# Design review: a nanobody against a YdcF family protein

The target is a YdcF family protein from an Actinomycetes bacterium.

Target sequence: MVDSLGDAAATDDGTIRSPGAVAEPASTGGRARRRIGRALLLGAALVPVYVSVTFWQVWRASQVDARRPSDAIVVLGAAQYDGRPSPVLQARLDTAYALYGRGLAPLVVTTGANQVGDRFTEAESGYEYLLEKGMPASALLAIAVGANTWEELSAVAEQLKARGRSSVVLVSDSYHAYRVDHVADEVGLDGVVVSTPGSAPLSRLIRETAGASVSRFVGYEALSRFG

Starting nanobody, numbered sequentially along the chain: QVQLQESGGGLVEAGGSLRLSCLGSGLTSSTFGMGWFRQAPGKEREFVASIWLSGGSTNYADSVKGRFTISRDNAKNTVYLQMSSLKPEDTAVYYCAGYDPYGNDVWGQGTQVTVSS

Here is the predicted structure of the unmutated complex.
């Protein structure tokens, strides 16, 4: 039998002086309240631990530079500003060009649809950029689909698997590496991530950590629907 | 016109060998790869083998690994599928495909391969 008032009215004389209730030893009500309080404190402590472990995983992924011979090098699209390619997209294309020149894969895949106001998709712009750098057209594939990482990699997986291929080197920013790797797994690509040069901004790592924290419960497909 | 012409199909006994050819004259310089597919009666078309034209990287369906070899002859603009240790389940119409960089792949008309038991 558990009463809620057991710890409030203990006095030195040991008499029943608690108004309005039969006094019980505080031990029963006090133990249940302490056990609930401990459970709440432990649960509250688990959230920072979970988020901290997830941040560490996102940060560790941003430090990995896995260069593996593969069927294709995939350049992930980046948000454009005001209809212009971002410096982020150009850094990814330059990284892919260097990997291609080192013989890491015989095909470079550019990805990404257009945004409002763009005359070309990100995929088409990347394709032309790499042609202008001297890549042969027979080493290029443009997949002009996808507004987010999940849609882009899903389209890549569909087209590569239809042609019997699935091994890829994924070129993205370092802070994206965790999400890119896990989305690749979700869509059935055998992918490794090579990050563009530069340090990952802390704000981007925090944002990726929030996404990764939720993705373990719902998957990255569901997250892509919320932006 | 741009067409793929398969040849080399026919009837062969189980355990035998056959070489399919795919003449790809008229493919564009942007074609990045070629592949072989097959369709058995009442089944969906399935991937068999592919080759990237830049670098020559190949891959195979698990059902044919170790038995089939895809290769190309750039001088003749021809892709081959060397089939060996053939089984009755390899019986199908075999199609050649040329891979387009924008997803509009080009297909041949197919060649029948029949493997008798």

Nothing here is measured; every structure and every effect on binding is a computed prediction.

## The loops around target R163

What Y99D does, basically, is cut predicted binding sharply. In the starting sequence, which is the first working design, Y99 of CDR3 rests against target R163. The variant has no reliable placement on the target. Aspartate could in principle pair with arginine, but it may be too short to replace the ring's contact.

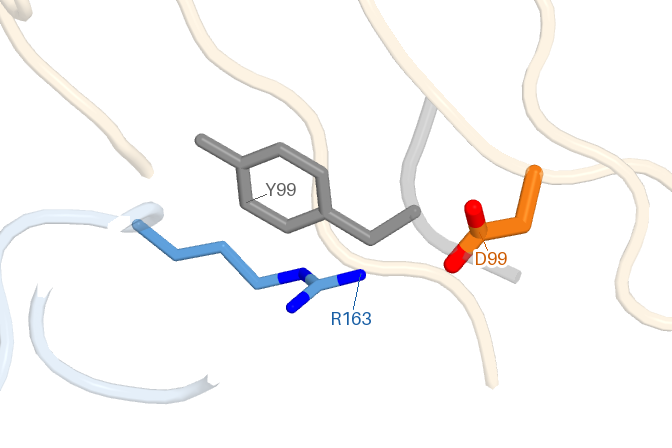
Y99D is overlaid on the working design's pose, with the old side chain in gray, the new one in orange and target R163 in blue. In every panel, a dashed line is a polar contact in that particular model; the text goes by what most predictions agree on, which may be fewer bonds.

The next candidate models S54G in CDR2, and it appears to impair binding severely. Binder S54 lies against target A139, whereas the glycine variant's position is uncertain. Removing the side chain probably gives up that contact and may also loosen the loop.

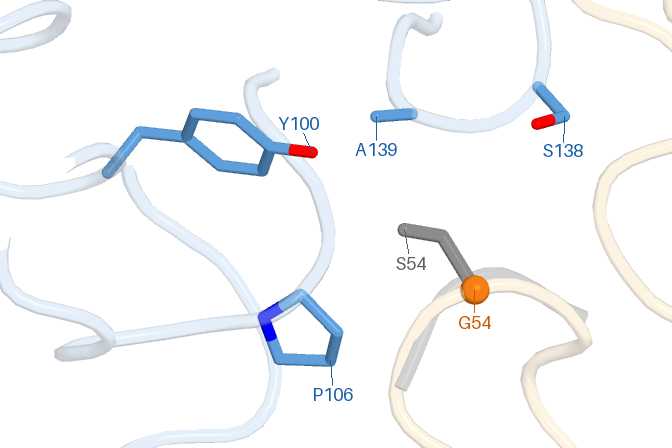
S54G is overlaid on the working design's pose near target P106, S138 and A139.

Between the working design and the W52E variant, the better predicted binder is the working design, by far. W52 of CDR2 hydrogen-bonds to the backbone of target D71 and nestles against target P106, L107, R163 and R165. Glutamate yields no dependable complex, suggesting that a charge complementary to the arginines cannot replace a broad aromatic surface.

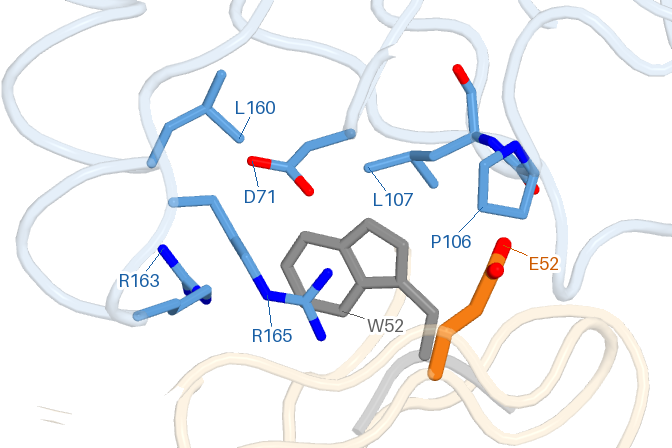
W52E is overlaid on the working design's pose among target D71, P106, L107, R163 and R165.

Once D105W is introduced, the modeled interaction weakens greatly. D105 of CDR3 forms a salt bridge with target R163, which a neutral tryptophan cannot do. The variant cannot be placed with confidence, so the lost charge and the added bulk both remain possible causes.

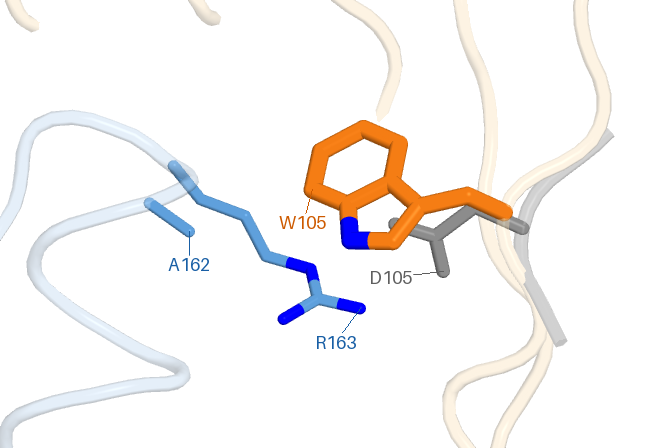
D105W is overlaid on the working design's pose beside target A162 and R163.

## The strand at target A142 and the CDR2 flank

According to the prediction, the P101L variant binds far worse than the working design. P101 of CDR3 makes a backbone-to-backbone hydrogen bond with A142, in a target strand. The leucine variant's contacts are uncertain, but proline's rigid ring may be what holds the loop in shape here.

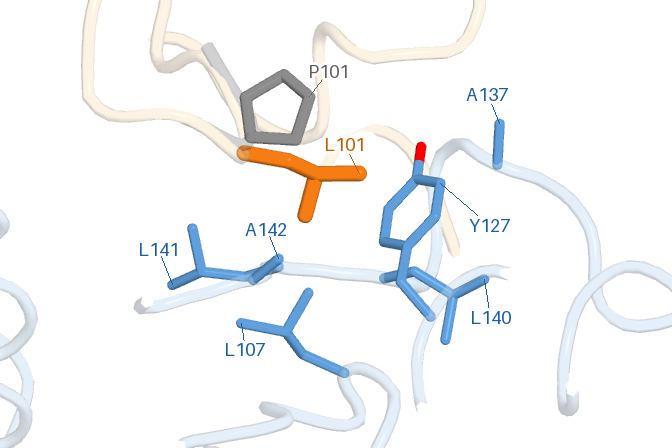
P101L is overlaid on the working design's pose near target Y127, L141 and A142.

In the G55T variant, predicted recognition of the target is much poorer than in the working design. G55 of CDR2 only grazes target P106, and the variant has no trustworthy placement, so contacts do not explain the loss. The turn may need a backbone geometry that glycine adopts easily and threonine resists.

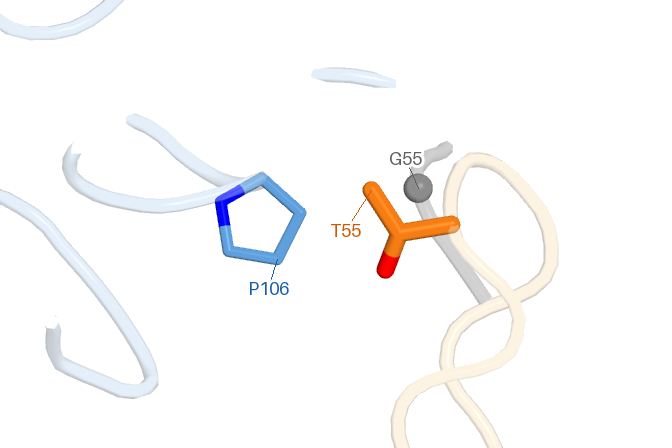
G55T is shown beside target P106.

The effect of T58I is to reduce computed binding steeply. T58 of CDR2 makes only glancing contact with target R165, and no convincing complex emerges with isoleucine. Here too, the contacts leave the result unexplained.

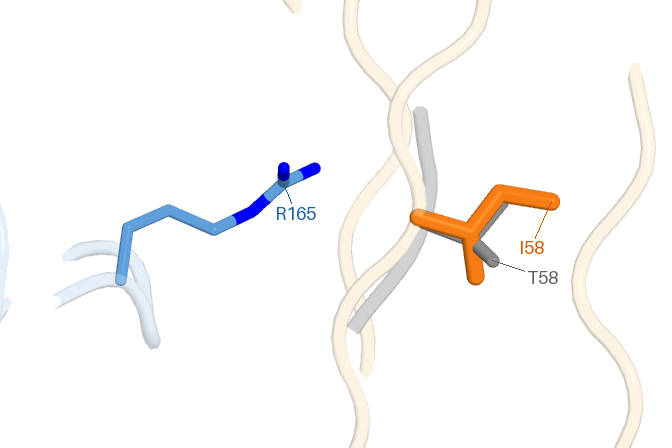
T58I is overlaid on the working design's pose near target R165.

Modeled in this case is N59T, and it appears to damage binding badly. N59 of CDR2 hydrogen-bonds to the backbone of target G164 and leans on target R165. The variant's position is unresolved, but the shorter, branched threonine plausibly fails to reach that backbone.

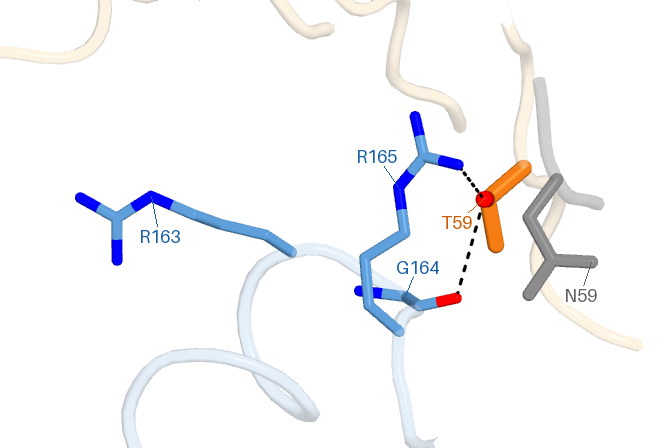
N59T is shown with target R163, G164 and R165.

Of the two, the working design and the S54V variant, the better predicted binder is the variant. Where the CDR2 serine lies against target A139, valine also reaches target P106 and S138. Together with the loss on glycine, this suggests that the site rewards some nonpolar bulk. S54V joins the working design.

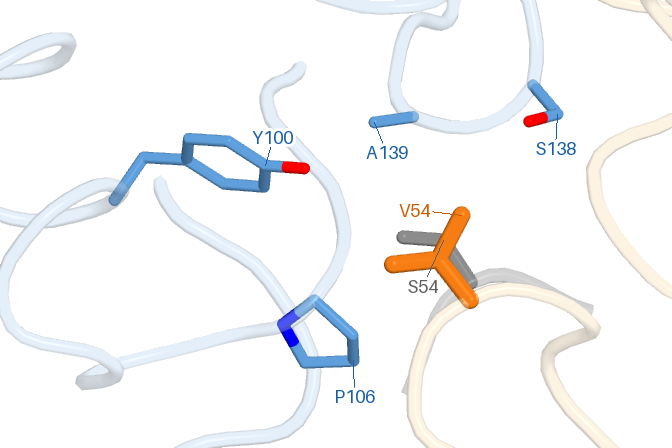
S54V is shown among target Y100, P106, S138 and A139.

## CDR3 beside the helix at target Y127

With P101M introduced, the predicted interaction becomes much weaker. In the working design, binder P101 now touches target Y127 as well as bonding to the backbone of target A142. Methionine, like leucine, gives no reliable arrangement, which fits a need for proline's constraint on the loop.

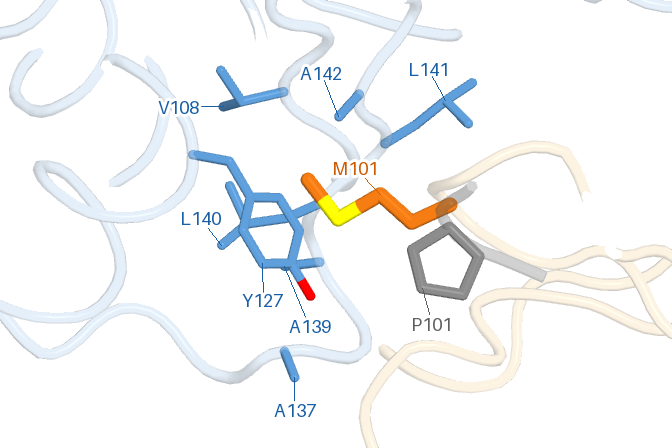
P101M is overlaid on the working design's pose near target Y127, L140, L141 and A142.

The prediction has the Y102R variant binding better than the working design. The CDR3 tyrosine sits against target Y127 and A142. Arginine gives up A142 but keeps Y127 and adds a salt bridge to target E128, while binder V54 loses its contact with target A139. The likely advantage is a long side chain that both lies along the helix and pairs with its negative charge. Y102R is carried forward with S54V.

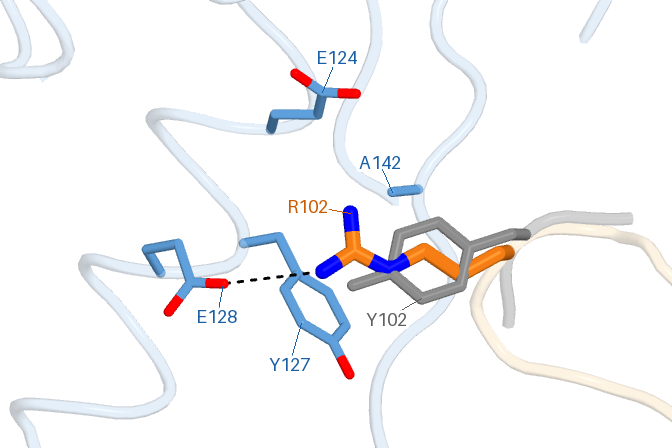
Y102R is shown with target E124, Y127, E128 and A142.

With P101M tried again, now alongside binder R102, computed recognition is far poorer than in the working design. Methionine keeps proline's contact with target Y127 and its backbone bond to target A142, but the surroundings shift. Binder R102 leaves target Y127 and E128 for a salt bridge with E124, and binder S30 loses target A137. Binder S29 gains a backbone hydrogen bond with target S138, and binder V54 regains target A139. These gains apparently do not compensate, so proline may matter for positioning its neighbors.

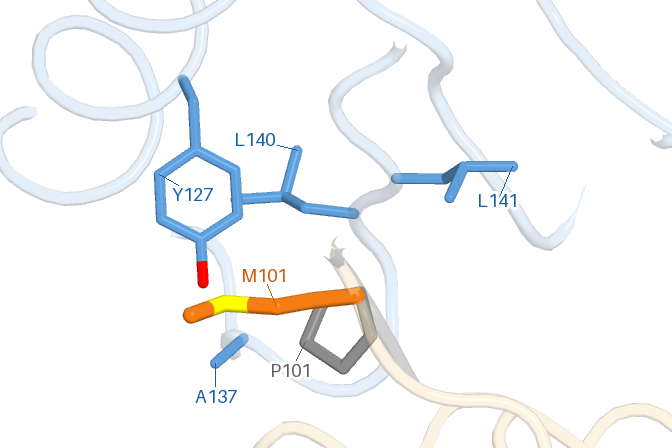
P101M is shown near target Y127, A137, L140 and L141.

## From the patch at target L107 across to the helix

What F32Q does is lower predicted binding drastically. F32 of CDR1 fits against target L107, S138, L141 and R163. Glutamine keeps S138 and hydrogen-bonds to target R163 and the L140 backbone, but loses both leucines. Elsewhere, binder Y99 and D100 gain hydrogen bonds to target A162 and R163, while binder S50 and W52 give up bonds to target R165 and D71, respectively. New polar contacts seem a poor exchange for covering the leucines.

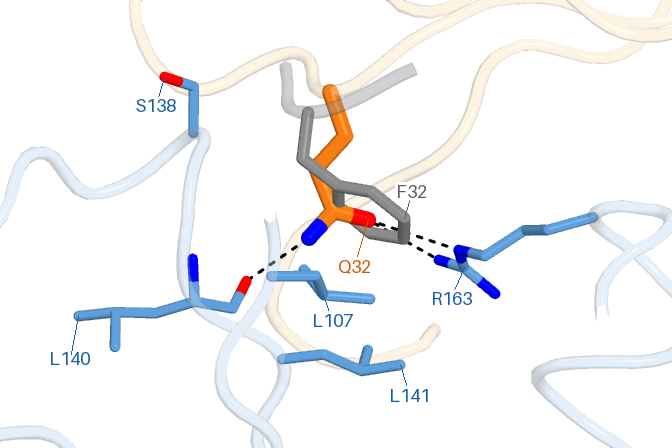
F32Q is shown among target L107, S138, L140, L141 and R163.

This candidate models W52F, which appears to impair binding heavily. Phenylalanine is still aromatic, but it lacks the ring NH that lets tryptophan bond to the backbone of target D71, and it offers less surface to target P106, L107, R163 and R165. As with glutamate, no credible complex forms, so tryptophan's size, its hydrogen bond or both probably matter.

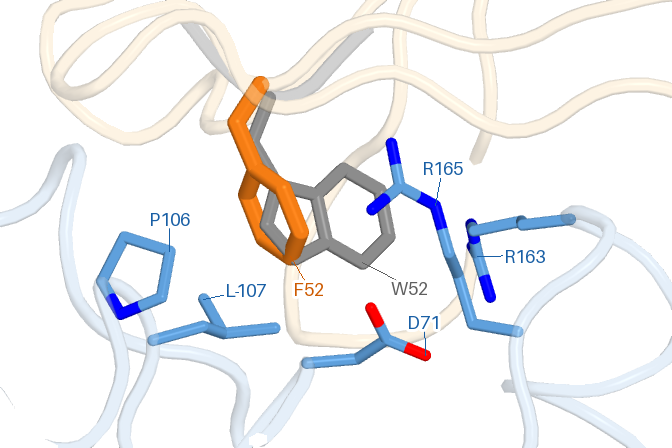
W52F is overlaid on the working design's pose among target D71, P106, L107, R163 and R165.

Of the working design and the R102N variant, the working design is expected to bind far better. Binder R102 lies against target Y127 and pairs with target E128, while the asparagine variant has no secure placement. Short and neutral, asparagine probably supplies neither tyrosine's surface nor arginine's reach and charge.

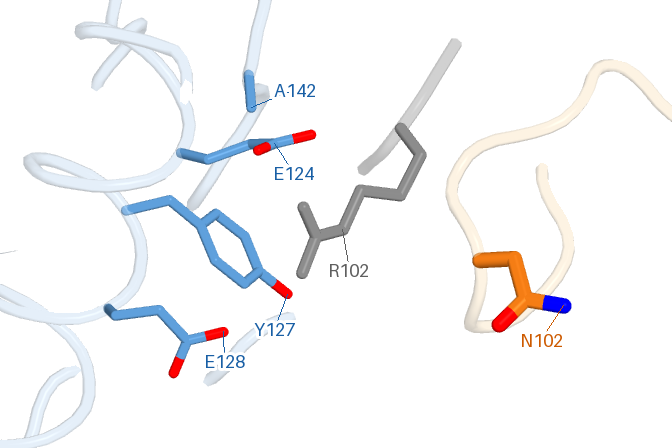
R102N is overlaid on the working design's pose near target E124, Y127, E128 and A142.

## The interface as a whole

The best design overall carries S54V and Y102R. It is predicted to bind far better than the starting nanobody, though confidence in its modeled interface is only moderate.

Final sequence: QVQLQESGGGLVEAGGSLRLSCLGSGLTSSTFGMGWFRQAPGKEREFVASIWLVGGSTNYADSVKGRFTISRDNAKNTVYLQMSSLKPEDTAVYYCAGYDPRGNDVWGQGTQVTVSS

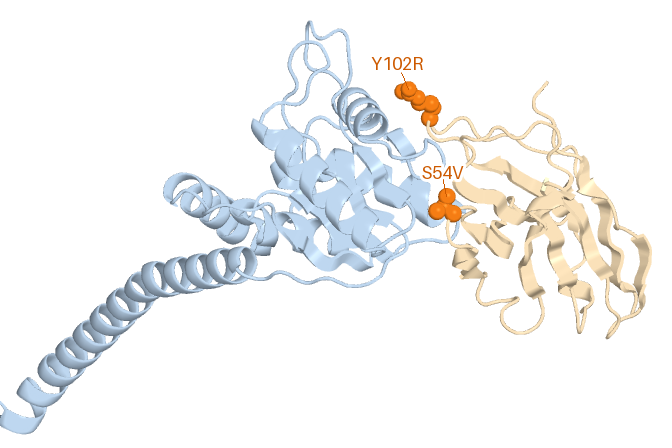
The final complex is shown with the target in pale blue, the binder in pale orange, and binder V54 and R102 as orange spheres.

The predictions favor a binder that surrounds target R163, G164 and R165. Binder F47 and Y99 supply aromatic surface, S50, S57 and N59 supply hydrogen bonds, and D105 supplies a negative charge, although F47, S50 and S57 are untested by mutation. Beside this cluster, the patch at target L107 prefers phenylalanine at binder position 32 and tryptophan at 52. The predicted gains come from a small nonpolar side chain at binder position 54 and a long, positive one at 102 that reaches target E128.

The same predictions favor keeping binder P101 and G55, probably for loop shape, and T58, for reasons that are unclear. They argue against trading the binder's aromatics at 32, 52 and 99 for polar or acidic residues, shrinking the side chains at 52, 54, 59 or 102, and replacing the charge at 105 with bulk.